Side-chain replacements in a minibinder for an actinomycete VLRF1 domain protein

The starting design is a 63-residue minibinder that lays a four-stranded sheet against a largely helical face of its target, the Actinobacteria/chloroflexi VLRF1 release factor domain-containing protein from Actinomycetes. Every structure and effect described here comes from a computer prediction, with no lab measurement behind it.

Target sequence: MAQRIVEVAPERLDGWLERFEANNPGGEPQRVVNLERFDHSPLAVLLLRRGGYAVALAAEDGLLAHKVGSRHVQSRTAAGGWSQQRFARRRGNQADALVGAVQDHFVRILDGQPAPMALLVGGDKALAAEVLADPRLVHLTTLPSRAAYDIGDPKRSVLDETLRRSRRVRVTIEE

Starting design: ERKLYKKKKEFDLDGKEVIIFLVYDEDENTLYIVIYFDDKLYPIIIKGGKKEVYLLFINFFDN

The two are predicted to dock like this:
């Protein structure tokens, strides 16, 4: 039995299922064996590359809060105290303040909002993991999640498209 | 004020990228670990005695 996954926009799912059944009556030669939805709300969003970032909290009909920006080059000199400099040598020089800025922005946009029910994360895997290891943010990694690590530099258009794509229903088909 | 100490290791496990990022929060005596593997993030949060958590952080990647 071979299985494959098709991603279907949620607003098109009912029609898609009707056509699929008509083309495969009685589950032959193919049948749907699973529908995986990702419709949690609010959805916390972290998209981060060295060229840009987007952090957001998305509701069903739009963004409750967001921040989109380009690379921040201002170094942090005192964050985490005197041991920070020894550790930062493994991450390169202290000029990489992007992670700290994204962490602060993400904390700020989530503050005073309903608690996130899921996480959408993408961009640079190492930077995203570093952002989410912050004690104020690590709880987001316990939520249901989807990944989008194959995106370009986050701008508002990348945020909007990635968010839209994350909501697709994953349909598992068996033959 | 907030004393956060950080470590990272990246390696390959059977053709898949692994990234392990550690944050030791000295004031809360807590070690936060985020592991990336196969497009998923896995948190590990370790609380305990001050000496034990600190030593775990310092020696985490040692052979």

The binder's I19, F21, V23 and V34 cover a target helix at K125, A126, A129, E130 and A133, while its E17 forms a salt bridge with K125. Binder L4 and Y32 meet target P135, with Y32 also reaching V138, and binder Y36 lies against target K125 and Y149. Binder D39 touches target A147, and binder L41 and P43 rest on target T141, with L41 extending to V121. Each trial alters the best design so far, called the baseline.

Problem: In trial 1, what comes of changing D to E at position 12, in the binder's first strand?

Solution: The variant ranks higher and becomes the baseline. The replacement keeps the negative charge and adds one carbon of length. Neither residue holds a steady contact with the target, so the contacts do not explain the gain.

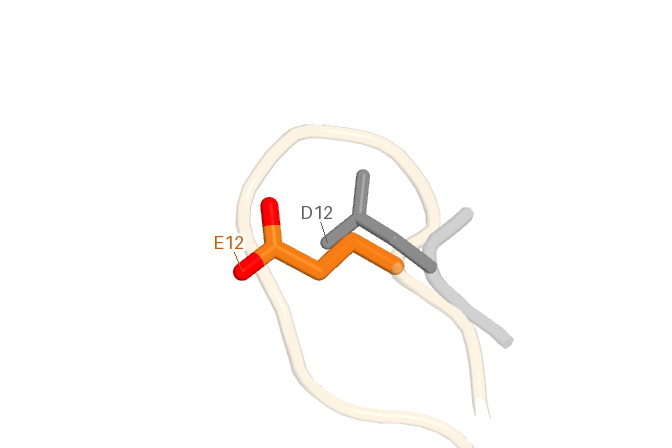
D to E at position 12, with the old side chain gray and the new one orange; target residues, blue in these close-ups, are too distant to appear. Dashes in these pictures mark polar contacts in a single prediction; some don't hold up in repeat predictions, and the text doesn't count them.

Problem: Trial 2 combines Y to F at position 36, in the third strand, with P to S at position 43, in the fourth. How does it fare?

Solution: It scores below the baseline and is dropped. F36 keeps the ring contacts with target K125 and Y149, and S43 hydrogen-bonds to target T141 where proline rested against it. Elsewhere, binder D39 loses target A147 and binder L41 loses target V121. Those losses may matter, but neither replacement can be singled out.

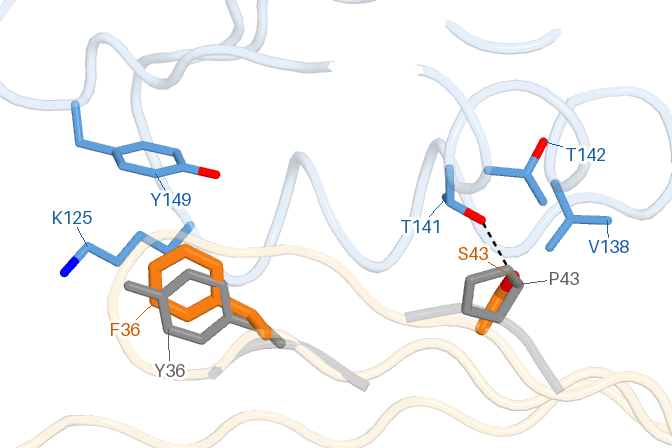
Y to F at position 36 and P to S at position 43, with target K125, T141 and Y149.

Problem: What happens in trial 3, with E to A at position 1 and Y to D at position 32?

Solution: The design is far less likely to bind, by the model, which cannot place it with confidence. E1, at the chain's tip, has no steady target contact, whereas Y32 in the third strand covers target P135 and V138. Putting a short, charged side chain on that nonpolar patch is the likelier cause, though it is not tested alone.

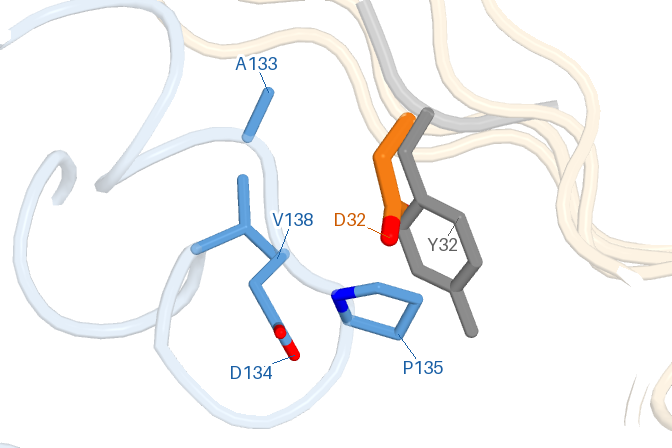
Y to D at position 32, near target D134, P135 and V138.

Problem: Trial 4 changes K to Y at position 6, in the first strand. What is the effect?

Solution: The replacement is predicted to be very harmful, and no reliable bound arrangement emerges. Binder K6 only grazes target E130. Losing a positive charge near that acid, or adding a bulky ring, could matter, but so faint a contact hardly explains so large a fall.

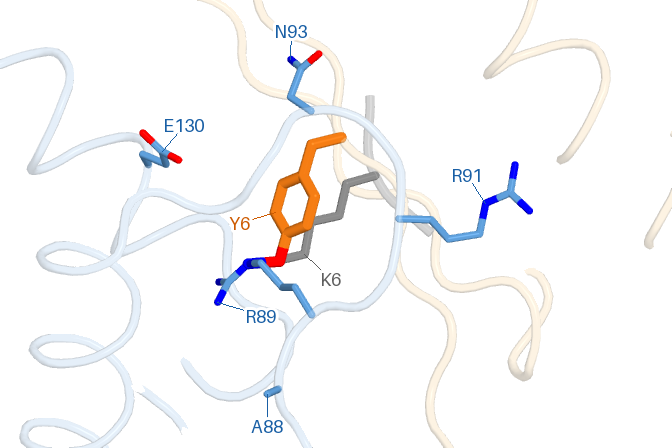
K to Y at position 6, near target R89, R91, N93 and E130.

Problem: How does trial 5 turn out, pairing Y to T at position 5 with P to G at position 43?

Solution: It ranks lower, so the baseline stays. First-strand position 5 has no steady target contact with either residue. G43 trades proline's packing on target T141 for a backbone hydrogen bond to it, while binder I45 gains target V138 and binder D39 loses target A147. Glycine may loosen the strand, but position 5 could also contribute.

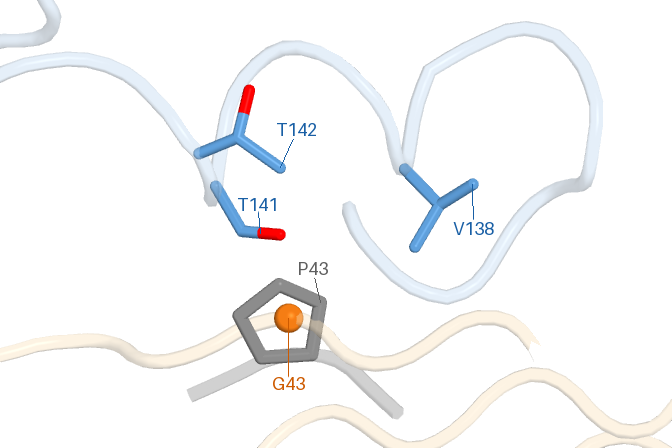
P to G at position 43, beside target V138, T141 and T142.

Problem: Trial 6 makes K to I at position 6 and F to E at position 21, in the second strand. Where does it rank?

Solution: It scores far below the baseline, and its placement on the target is uncertain. Binder F21 lies against target E130, so a glutamate there would plausibly bring like charges together. The variant also gives up K6, whose replacement is costly in trial 4, so either change could be responsible.

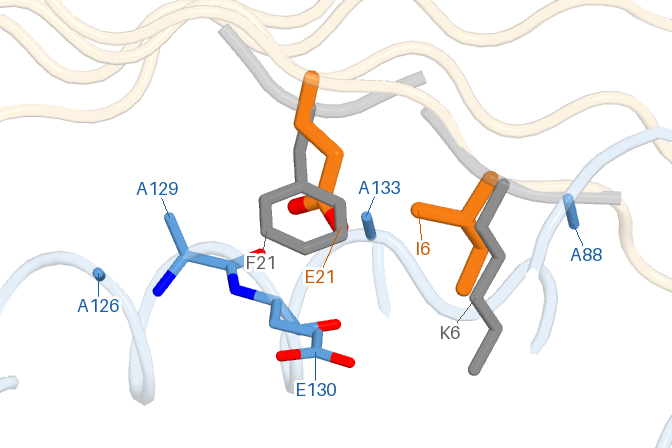
K to I at position 6 and F to E at position 21, laid onto the earlier design's pose near target A129, E130 and A133.

Problem: What follows from E to Y at position 17 and P to E at position 43 in trial 7?

Solution: The variant is expected to be a much weaker binder, and the model settles on no trustworthy complex. Tyrosine cannot reproduce the salt bridge from second-strand E17 to target K125. Glutamate puts a charge where proline sits against target T141. Both are plausible costs, and this trial cannot separate them.

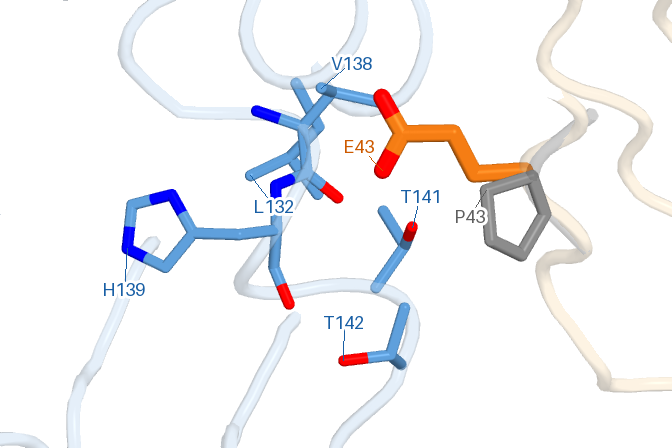
P to E at position 43, laid onto the earlier design's pose near target V138, H139 and T141.

Problem: Trial 8 joins F to V at position 21 with Y to F at position 36. What is the result?

Solution: The pair scores above the baseline, and both replacements are carried forward. Where F21 meets only target E130, the smaller V21 meets A129, E130 and A133, suggesting a closer fit against the alanine-rich helix. F36 retains target K125 and Y149 without the hydroxyl. Binder K8 gains packing and a salt bridge with target E130, although binder L41 loses target V121. The credit belongs to the pair.

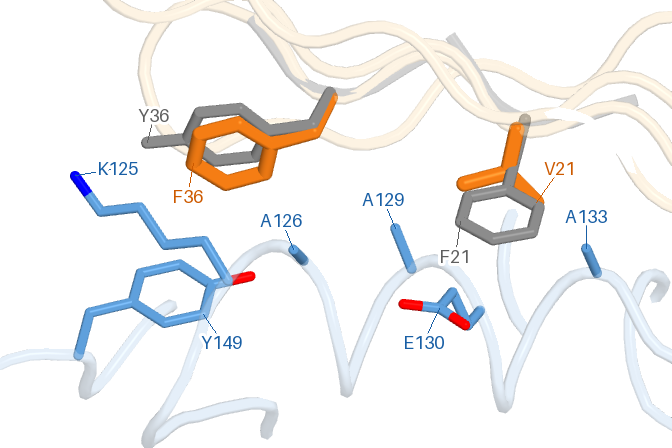
F to V at position 21 and Y to F at position 36, with target K125, A129, E130, A133 and Y149.

Problem: How does K to Y at position 9, in the first strand, affect the design in trial 9?

Solution: The design becomes less likely to bind, by the model, and the lysine stays. Neither side chain touches the target steadily, which leaves the decline unexplained by contacts.

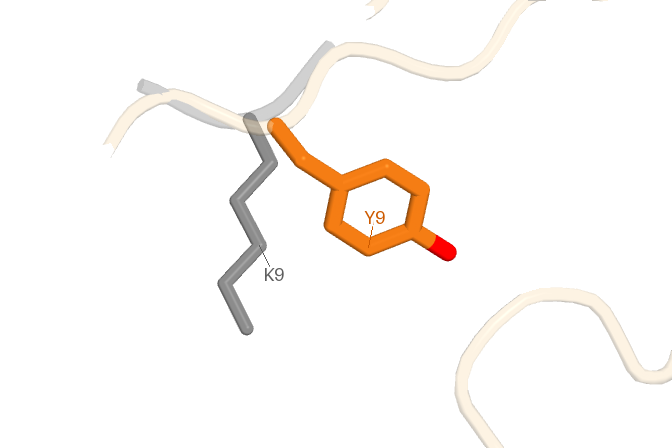
K to Y at position 9, with no target residue close enough to be drawn.

Problem: Trial 10 tries K to M at position 8 together with F to I at position 36. How does it compare?

Solution: It ranks lower and is set aside. M8 lies against target A126 and E130 but, being uncharged, cannot keep the salt bridge. I36 retains target K125 and Y149 and adds A129. Binder K6 now pairs with target E130, and binder L41 and P43 gain target L132 and T142, respectively. These additions apparently fail to make up for losing the lysine, the aromatic ring or both.

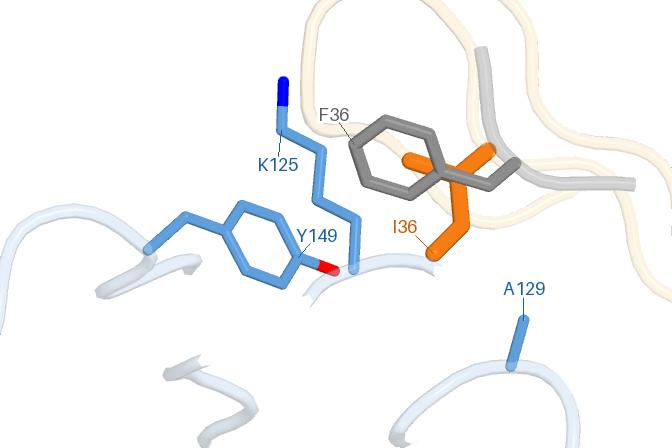
F to I at position 36, with target K125, A129 and Y149.

Problem: What does D to L at position 62, near the binder's C-terminus, do in trial 11?

Solution: It is predicted to be harmful and is not kept. This loop position makes no lasting target contact before or after. An exposed leucine may suit it less than a charged residue, but the interface offers no explanation.

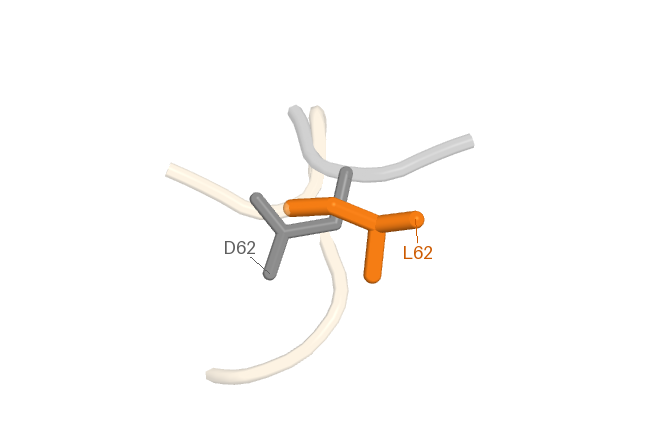
D to L at position 62, with no target residue near enough to show.

Problem: Trial 12 makes P to S at position 43 on its own. What is the outcome?

Solution: The variant scores about level with the baseline, which keeps its proline. A hydrogen bond to target T141 takes the place of packing against it, and binder L41 gains target L132. Threonine has both a methyl and a hydroxyl, which may let it accept either partner.

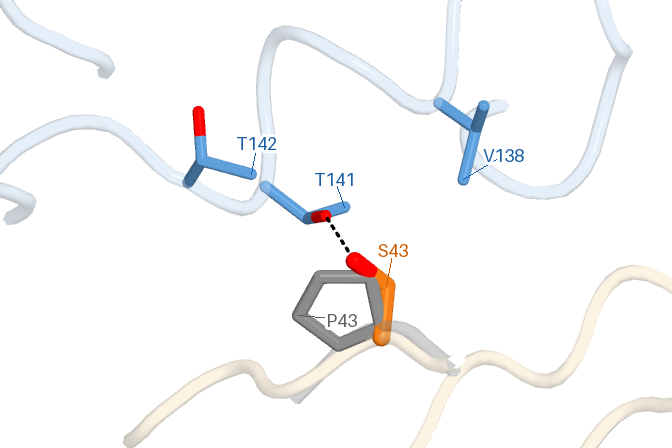
P to S at position 43, next to target V138, T141 and T142.

Problem: In trial 13, how do D to V at position 25, in the second strand, and F to W at position 36 fare?

Solution: Together they rank far lower. V25 rests on target P135, which the aspartate only brushes, and W36 adds target V121 to K125 and Y149. Binder L41 also gains target L132. However, binder L4 loses target P135 and binder K8 loses its packing on target E130. Either new side chain might shift the sheet, gaining local contacts at the first strand's expense.

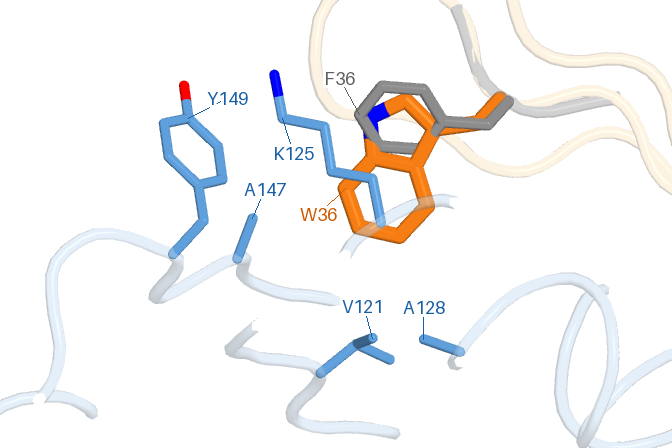
F to W at position 36, among target V121, K125, A128 and Y149.

Problem: What is the effect of K to L at position 6 in trial 14?

Solution: The variant is expected to be a weaker binder and is dropped. In this baseline, K6 only skims target Q103. L6 touches target N93 and forms a backbone-to-backbone hydrogen bond with it, so the contacts do not account for the decline. Every replacement tried here removes a positive charge, which may be the common cost.

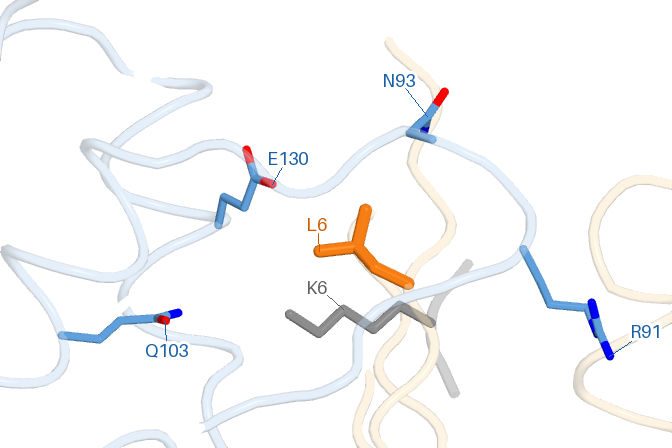
K to L at position 6, near target R91, N93, Q103 and E130.

Problem: Trial 15 changes L to Y at position 41, in the fourth strand. What comes of it?

Solution: The replacement is predicted to be helpful and enters the baseline. L41 touches only target T141, whereas Y41 reaches V121, A128, A129, L132 and T141 and hydrogen-bonds to the backbone of target K125. The ring appears to fill a mostly nonpolar hollow while its hydroxyl finds a polar partner.

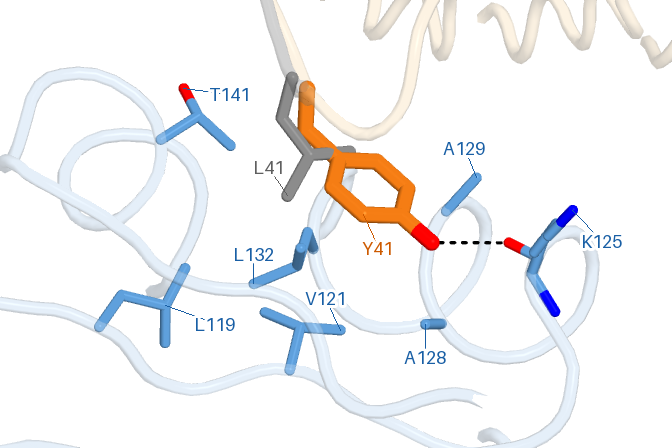
L to Y at position 41, among target V121, K125, A128, A129, L132 and T141.

Problem: How does trial 16 do, with E to D at position 1 and V to T at position 21?

Solution: It scores below the baseline, and neither replacement is kept. D1 lacks the glancing contact of E1 with target R90. T21 keeps target A129 and E130 but loses A133, and binder K8 loses its packing on target E130. Threonine has roughly valine's shape, so its polarity may be the drawback, although position 1 changes too.

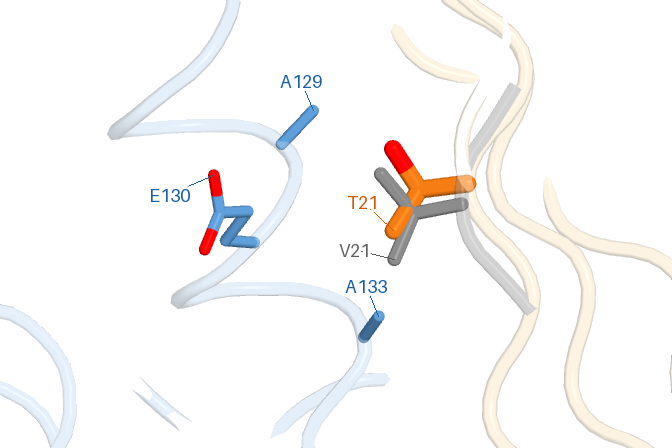
V to T at position 21, facing target A129, E130 and A133.

The best design is the one from trial 15. It carries D to E at position 12, F to V at position 21, Y to F at position 36 and L to Y at position 41. It ranks far higher than the start, and its interface is predicted with confidence.

Final design: ERKLYKKKKEFELDGKEVIIVLVYDEDENTLYIVIFFDDKYYPIIIKGGKKEVYLLFINFFDN

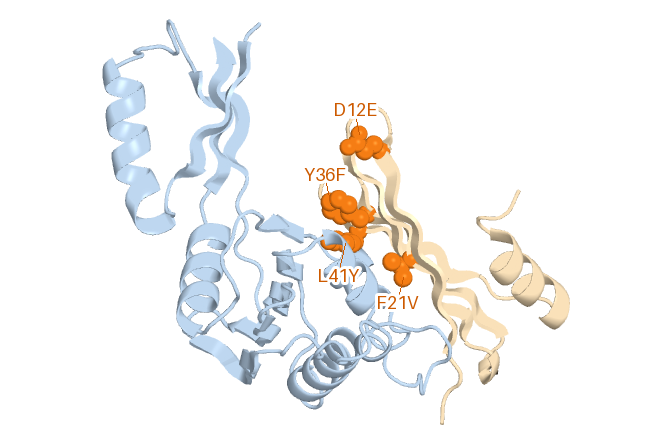
The final complex, with the target pale blue, the binder pale orange and the side chains that differ from the start as orange spheres.

Against this target, the predictions favor a sheet with a nonpolar center. Binder I19, V21, V23 and V34 cover the helix from target K125 to A133, with compact valine the best-supported choice at 21. Aromatic rings flank them: Y32 joins L4 on target P135, F36 meets target K125 and Y149, and Y41 spans target V121, A128, A129, L132 and T141. Y41 is the one gain that both comes from a single replacement and has a clear explanation in its contacts. Complementary charges complete the interface, with binder E17 on target K125 and binder K8 on target E130. Position 43 accepts proline or serine against target T141.

The predictions argue against replacing binder K6, K9 or D62 with the hydrophobic residues tried, even though these positions make little or no target contact. More tentatively, since the evidence comes from paired replacements, they disfavor acids at 21, 32 and 43, threonine at 21, glycine at 43, isoleucine or tryptophan at 36, and loss of the charge at 8 or 17.